# Mutations at the interface of a nanobody with UPF0102 protein D0T08_13225

Target, UPF0102 protein D0T08_13225 from Emticicia (possibly one domain of it): MAQHNETGNKAEEIAADFLIKKGYTILTRNYVFGKGEIDIIAKKDNWLIFVEVRARTEVIYGFPEQTISKAKASLIMKTAENYVYQKDWRGKIRFDIIAIIVGKNFEIRHFEDVFF

Starting binder, a 126-residue nanobody (VHH): EVQLVESGGGLVQPGGSLRLSCAASGRISSDYIMAWFRQAPGQEREFVAGILLKYRLPLYADSVRGRFTNSRDNSKNTLYLQMNSLRAEDTAVYYCAAARDDFTTIEELKRTIEYWGQGTLVTVSS

The site on the target comprised a helical face (Lys10, Glu13, Ile14, Asp17, Phe18 and Lys21), strand residues (Val102, Phe106, Glu107 and Ile108) and a loop (Gly103, Lys104 and Asn105). The starting nanobody met it with CDR2, CDR3 and the framework residues Asp62 and Arg65. Numbering is sequential along each chain and follows no antibody convention.

All structures and effects on binding described here were predicted by a model, and none is an experimental result. In each step, a script mutated the running best, and the variant was compared with that design.

## CDR3 along the target strand

Step 1 introduced F103L in CDR3 and was predicted to be strongly deleterious. Binder Phe103 had packed against target Phe106, whereas the leucine variant could not be placed on the target with confidence. Leucine is hydrophobic but smaller and not aromatic, so the contact may have depended on the broad, flat face of the ring. The starting design remained the running best.

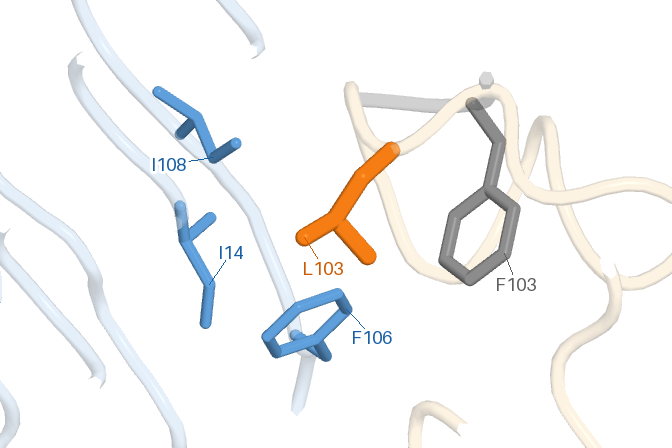
F103L near target Ile14, Phe106 and Ile108, with the old side chain in gray, the new one in orange and target residues in blue. The close-ups each come from a single predicted structure, whose polar contacts are dashed; the text counts only contacts that most of the models share.

With T104M, in step 2, predicted affinity was far lower, and the mutation was dropped. Binder Thr104 had rested against target Phe18 and Ile108 and formed a backbone-to-backbone hydrogen bond with Ile108. No reliable binding mode emerged for methionine. A backbone hydrogen bond requires the chains to approach closely, and the longer side chain may not have fitted in the space available.

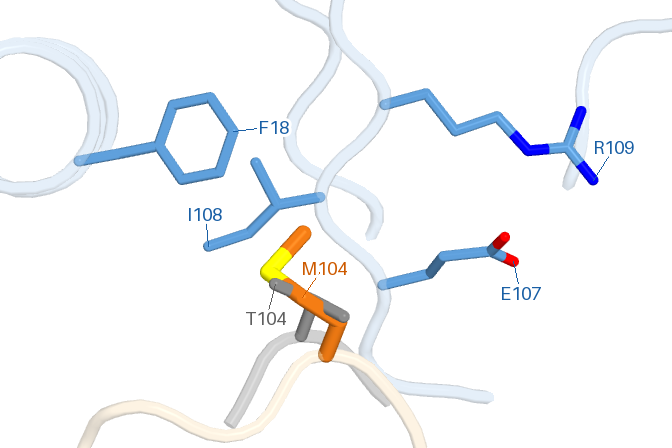
T104M overlaid on the earlier design's pose, beside target Phe18, Glu107, Ile108 and Arg109.

## CDR2 at the helix and the edge of Phe106

Step 3 combined L52I and Y55N in CDR2 with I106P in CDR3, a set predicted to be highly deleterious. Binder Leu52 and Ile106 had both leaned on target Phe106. Binder Tyr55 had lain across target Glu13 and Ile14, with hydrogen bonds to Asp17 and, through a backbone contact, to Lys10. The variant's position on the target was uncertain. Altered branching at 52, loss of the ring at 55 and a constrained backbone at 106 could each have contributed, and none was retained.

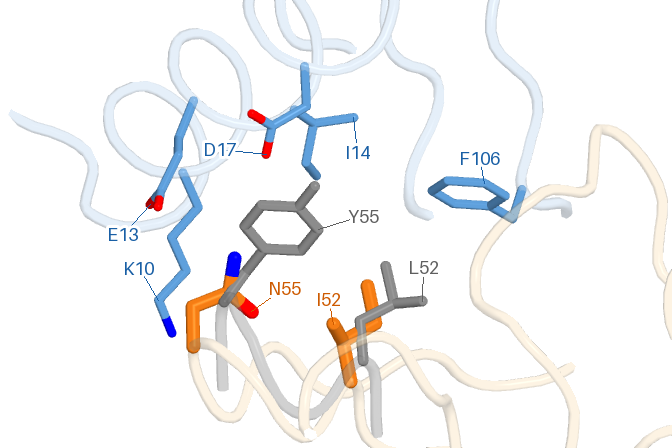
Y55N and L52I superimposed on the earlier pose, with target Lys10, Glu13, Ile14, Asp17 and Phe106.

Step 4 made Y55D alone, and predicted affinity fell sharply. The tyrosine's packing and hydrogen bonds on the target helix gave way to a complex that could not be modelled reliably. Aspartate is too short to cover the same surface, and it would bring a negative charge close to target Glu13 and Asp17. Both features plausibly worked against it, and Tyr55 stayed.

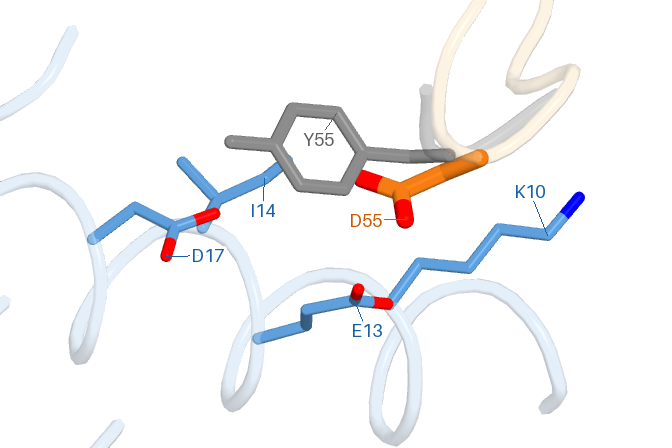
Y55D laid onto the earlier pose, next to target Lys10, Glu13, Ile14 and Asp17.

## CDR3 beside Phe106 and Glu107

The mutation in step 5, T105N, was predicted to be beneficial. Binder Thr105 had packed against target Glu107, while the asparagine only grazed target Phe106 and Glu107. This lighter contact did not explain the gain. One possibility is that asparagine, which accepts a wider range of backbone angles than the β-branched threonine, let the loop settle more easily. The variant became the running best.

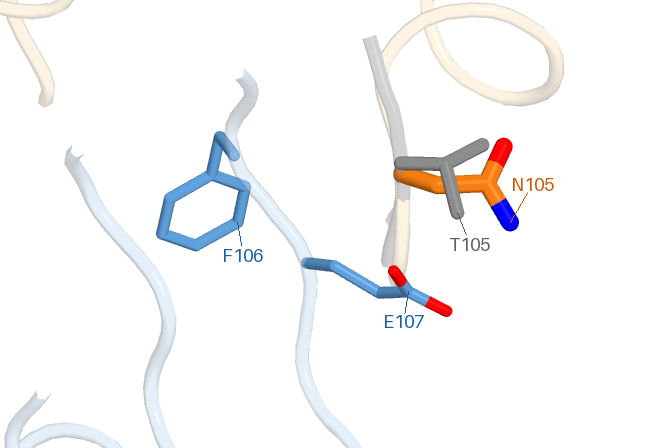
T105N alongside target Phe106 and Glu107.

K54Y, F103Y and N105Q were introduced together in step 6 and gave much lower predicted affinity. In the running best, binder Lys54 formed a salt bridge with target Asp17, Phe103 lay against target Phe106, and Asn105 sat at the margin of the interface. The variant had no dependable pose. It lacked the positive charge facing Asp17, carried a polar hydroxyl at a hydrophobic contact and had a longer amide at 105. These effects could not be separated, and the set was discarded.

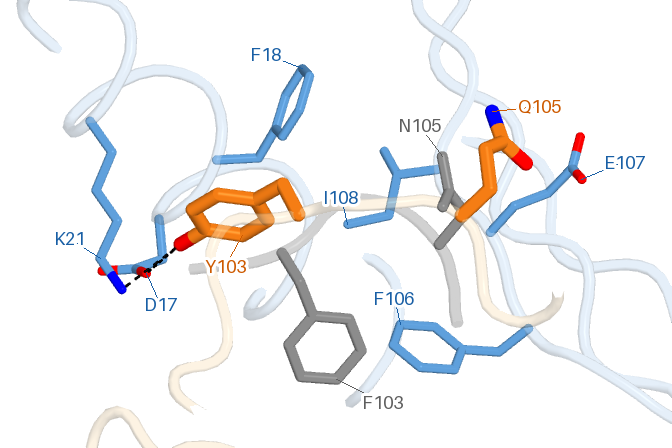
F103Y and N105Q among target Asp17, Phe18, Lys21, Phe106, Glu107 and Ile108.

In step 7, I106M was predicted to be about neutral. Methionine packed against target Phe106, as the binder's isoleucine had done. A flexible hydrophobic side chain of similar volume apparently served as well as a branched one. The running best was unchanged and kept Ile106.

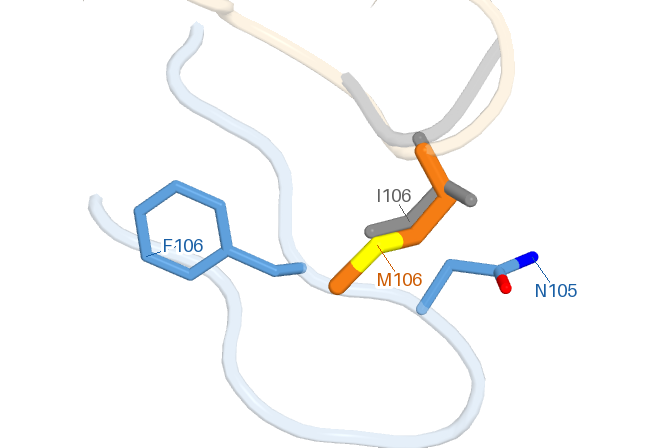
I106M next to target Asn105 and Phe106.

Step 8 placed proline at the same position, I106P, and was predicted to be severely deleterious. Where isoleucine and methionine had each reached target Phe106, proline yielded no trustworthy arrangement of the complex. Its ring offers less reach, removes the backbone NH and restricts the loop's shape, any of which could have disturbed CDR3. The mutation was rejected, and the result suggested that it might have been enough to account for step 3.

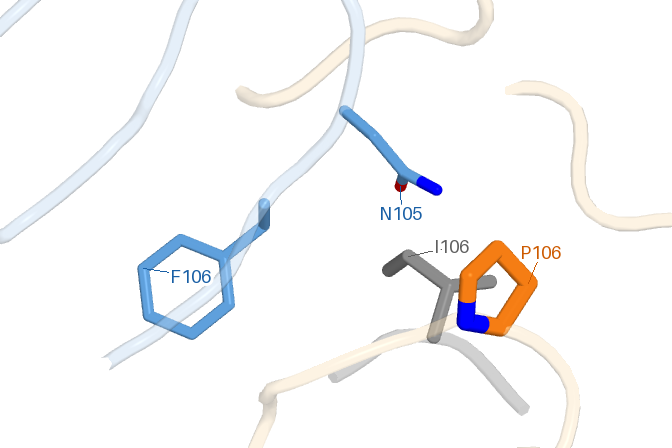
I106P overlaid on the earlier pose, near target Asn105 and Phe106.

## CDR2 methionine substitutions at the helix and strand

Predicted affinity was far lower for Y55M in step 9. In the running best, binder Tyr55 packed against target Glu13, Ile14 and Asp17 and hydrogen-bonded to Asp17. The methionine variant could not be confidently positioned and was set aside. Because methionine is uncharged, repulsion could not be the whole explanation at this position. Methionine and aspartate both lack the aromatic ring and its hydroxyl, which suggested that this combination was what suited the helix.

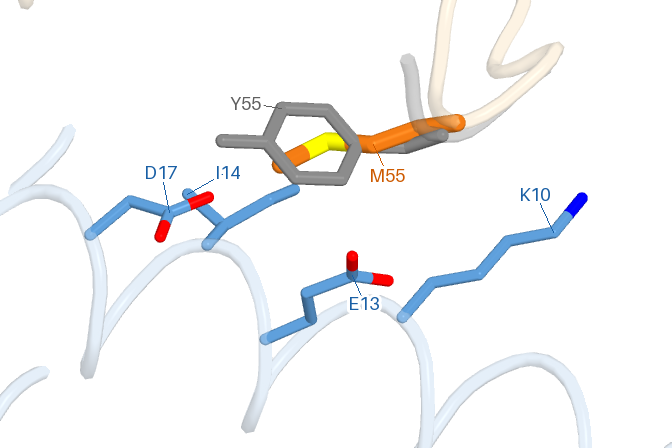
Y55M superimposed on the earlier pose, facing target Lys10, Glu13, Ile14 and Asp17.

Step 10 introduced L52M, and predicted affinity was higher. Both the old and the new binder side chain packed against target Phe106, so no new partner accounted for the difference. The unbranched methionine may have followed the ring more closely, and sulfur often interacts favorably with aromatic groups. Met52 joined Asn105 in the running best.

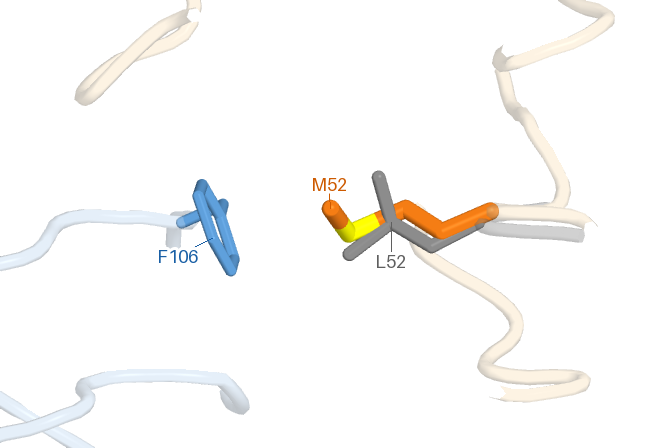
L52M beside target Phe106.

## CDR3 around Lys21

Step 11 combined P58T in CDR2 with D101N and T112S in CDR3, and the combination was predicted to be beneficial. Binder positions 58 and 112 had no persistent contact with the target before or after. Binder Asp101 had made a salt bridge and a backbone hydrogen bond with target Lys21, and Asn101 kept only the hydrogen bond. The neighboring binder Asp102 gained a salt bridge to Lys21. Elsewhere, binder Arg65 stopped packing against target Gly103.

Removing the charge at 101 may have freed the lysine to pair with Asp102, but effects of the other mutations on loop shape could not be excluded. No single mutation could be credited, and all three were carried forward.

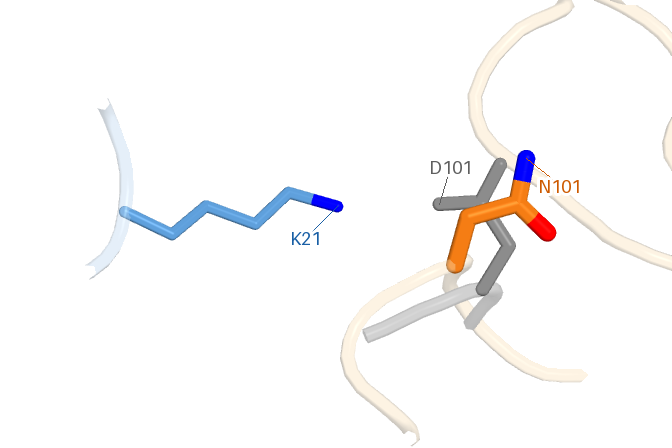
D101N with target Lys21.

N101Y, in step 12, was predicted to be strongly deleterious. Tyrosine preserved the backbone hydrogen bond to target Lys21, but the salt bridge from binder Asp102 to that lysine disappeared. The bulky ring may have displaced one of the partners. Lys21 had been paired with a binder carboxylate when position 101 held aspartate or asparagine, so leaving it unpaired was a plausible cost. Asn101 was kept.

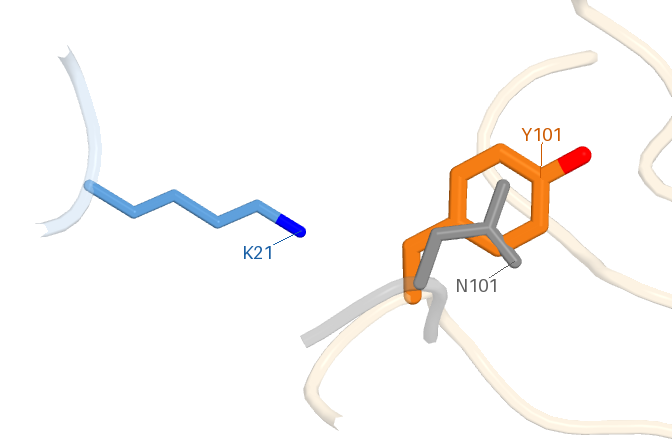
N101Y near target Lys21.

## CDR2 and CDR3 across the helix and strands

Step 13 made L57D, D102T and T104S, and predicted affinity dropped steeply. Binder Leu57 had packed against target Val102, Asp102 had paired with target Lys21, and Thr104 had fitted against target Phe18 and Ile108 while bonding to the Ile108 backbone. No credible pose was obtained for the variant. It put a charge at a hydrophobic contact, removed a salt-bridge partner and took a methyl group from position 104. Any of these could have mattered, and the running best was left as it was.

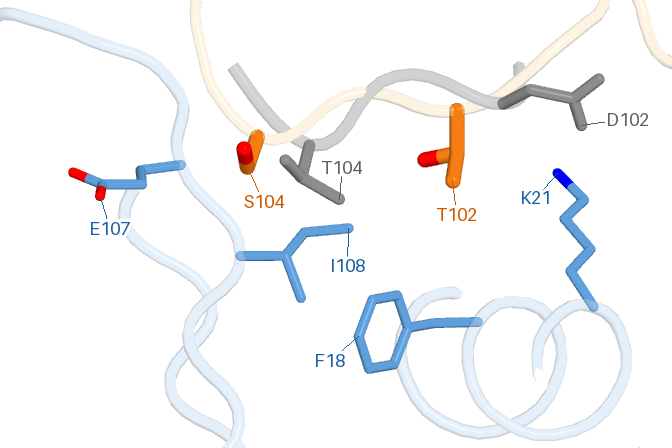
D102T and T104S laid onto the earlier pose, with target Phe18, Lys21, Glu107 and Ile108.

Step 14 applied Y55D to the updated running best, where it was again predicted to be highly deleterious and was not kept. Binder Tyr55 had still covered target Glu13, Ile14 and Asp17 and hydrogen-bonded to Asp17, and the aspartate variant again lacked a well-defined binding mode. The mutations acquired since step 4 had evidently not made the ring and hydroxyl dispensable on this acidic face.

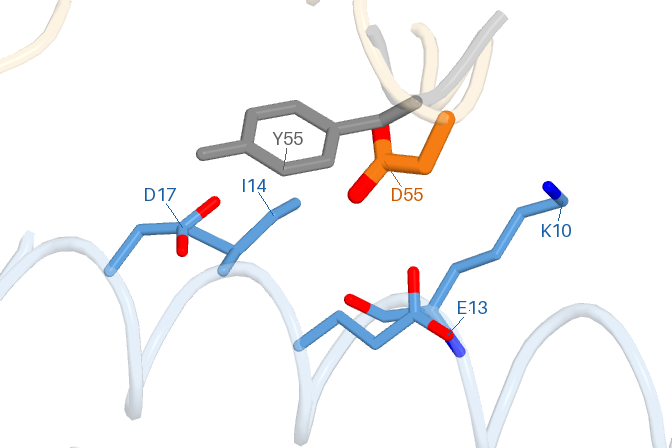
Y55D beside target Lys10, Glu13, Ile14 and Asp17.

For L59V, T104V and N105F, combined in step 15, predicted affinity was much lower. Binder Leu59 had packed against target Phe106, Thr104 had made its contacts with target Phe18 and Ile108, and Asn105 had only brushed target Phe106 and Glu107. The variant's placement was unresolved. Valine has less reach than leucine and lacks threonine's hydroxyl, while phenylalanine added bulk at a lightly contacting position. The cause could not be assigned to any one of these, and none was adopted.

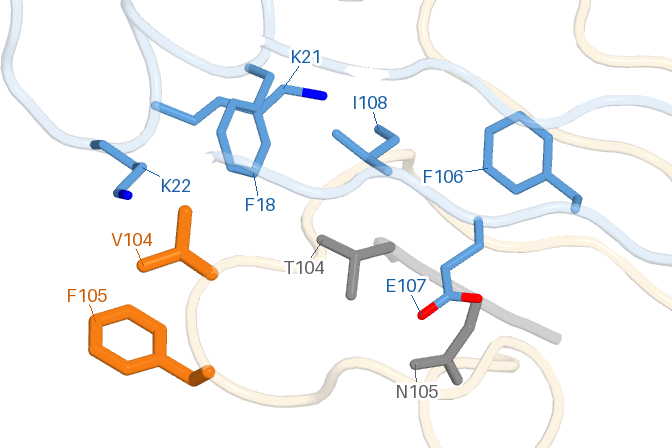
T104V and N105F overlaid on the earlier pose, near target Phe18, Lys21, Phe106, Glu107 and Ile108.

## The whole interface

The best design overall came from step 11 and carried L52M, P58T, D101N, T105N and T112S. Its predicted affinity was far higher than that of the starting nanobody, and its interface was modelled with moderate confidence.

Final binder sequence: EVQLVESGGGLVQPGGSLRLSCAASGRISSDYIMAWFRQAPGQEREFVAGIMLKYRLTLYADSVRGRFTNSRDNSKNTLYLQMNSLRAEDTAVYYCAAARNDFTNIEELKRSIEYWGQGTLVTVSS

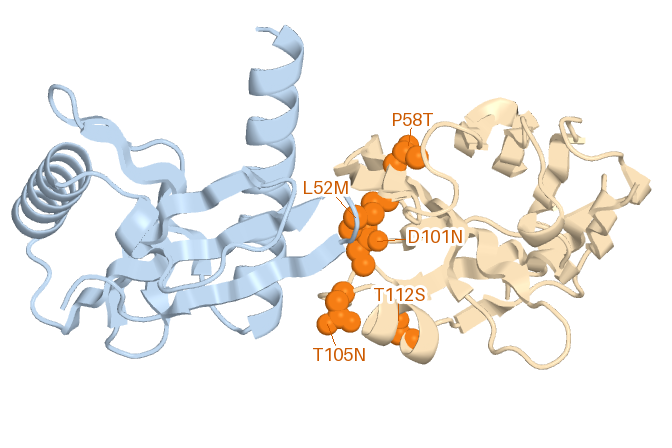
The whole final complex, with the target in pale blue, the binder in pale orange and side chains that differ from the start as orange spheres.

The predictions favored a hydrophobic cluster around target Phe106, formed by binder Met52, Leu59, Phe103 and Ile106. Methionine was preferred to leucine at 52, phenylalanine to leucine at 103, and either isoleucine or methionine served at 106. Along the strand, they favored a compact threonine at binder position 104, against target Phe18 and Ile108 and bonded to the Ile108 backbone, followed by a lightly contacting asparagine.

On the helix, the favored arrangement had binder Tyr55 across target Glu13, Ile14 and Asp17, with charges matched by binder Lys54 at target Asp17 and binder Asp102 at target Lys21, next to a small, neutral Asn101. Binder Leu57 covered target Val102, while Arg56, Asp62 and Arg65 contacted target Lys10, Lys104 and Gly103, respectively. Support for Lys54, Leu57, Leu59 and Asp102 came only from modelled contacts and combined mutations, and Arg56, Asp62 and Arg65 were never varied.

The changes that the predictions most clearly disfavored in the binder were loss of the aromatic ring at 55 or 103, a bulky ring at 101, a long side chain at 104 and proline at 106.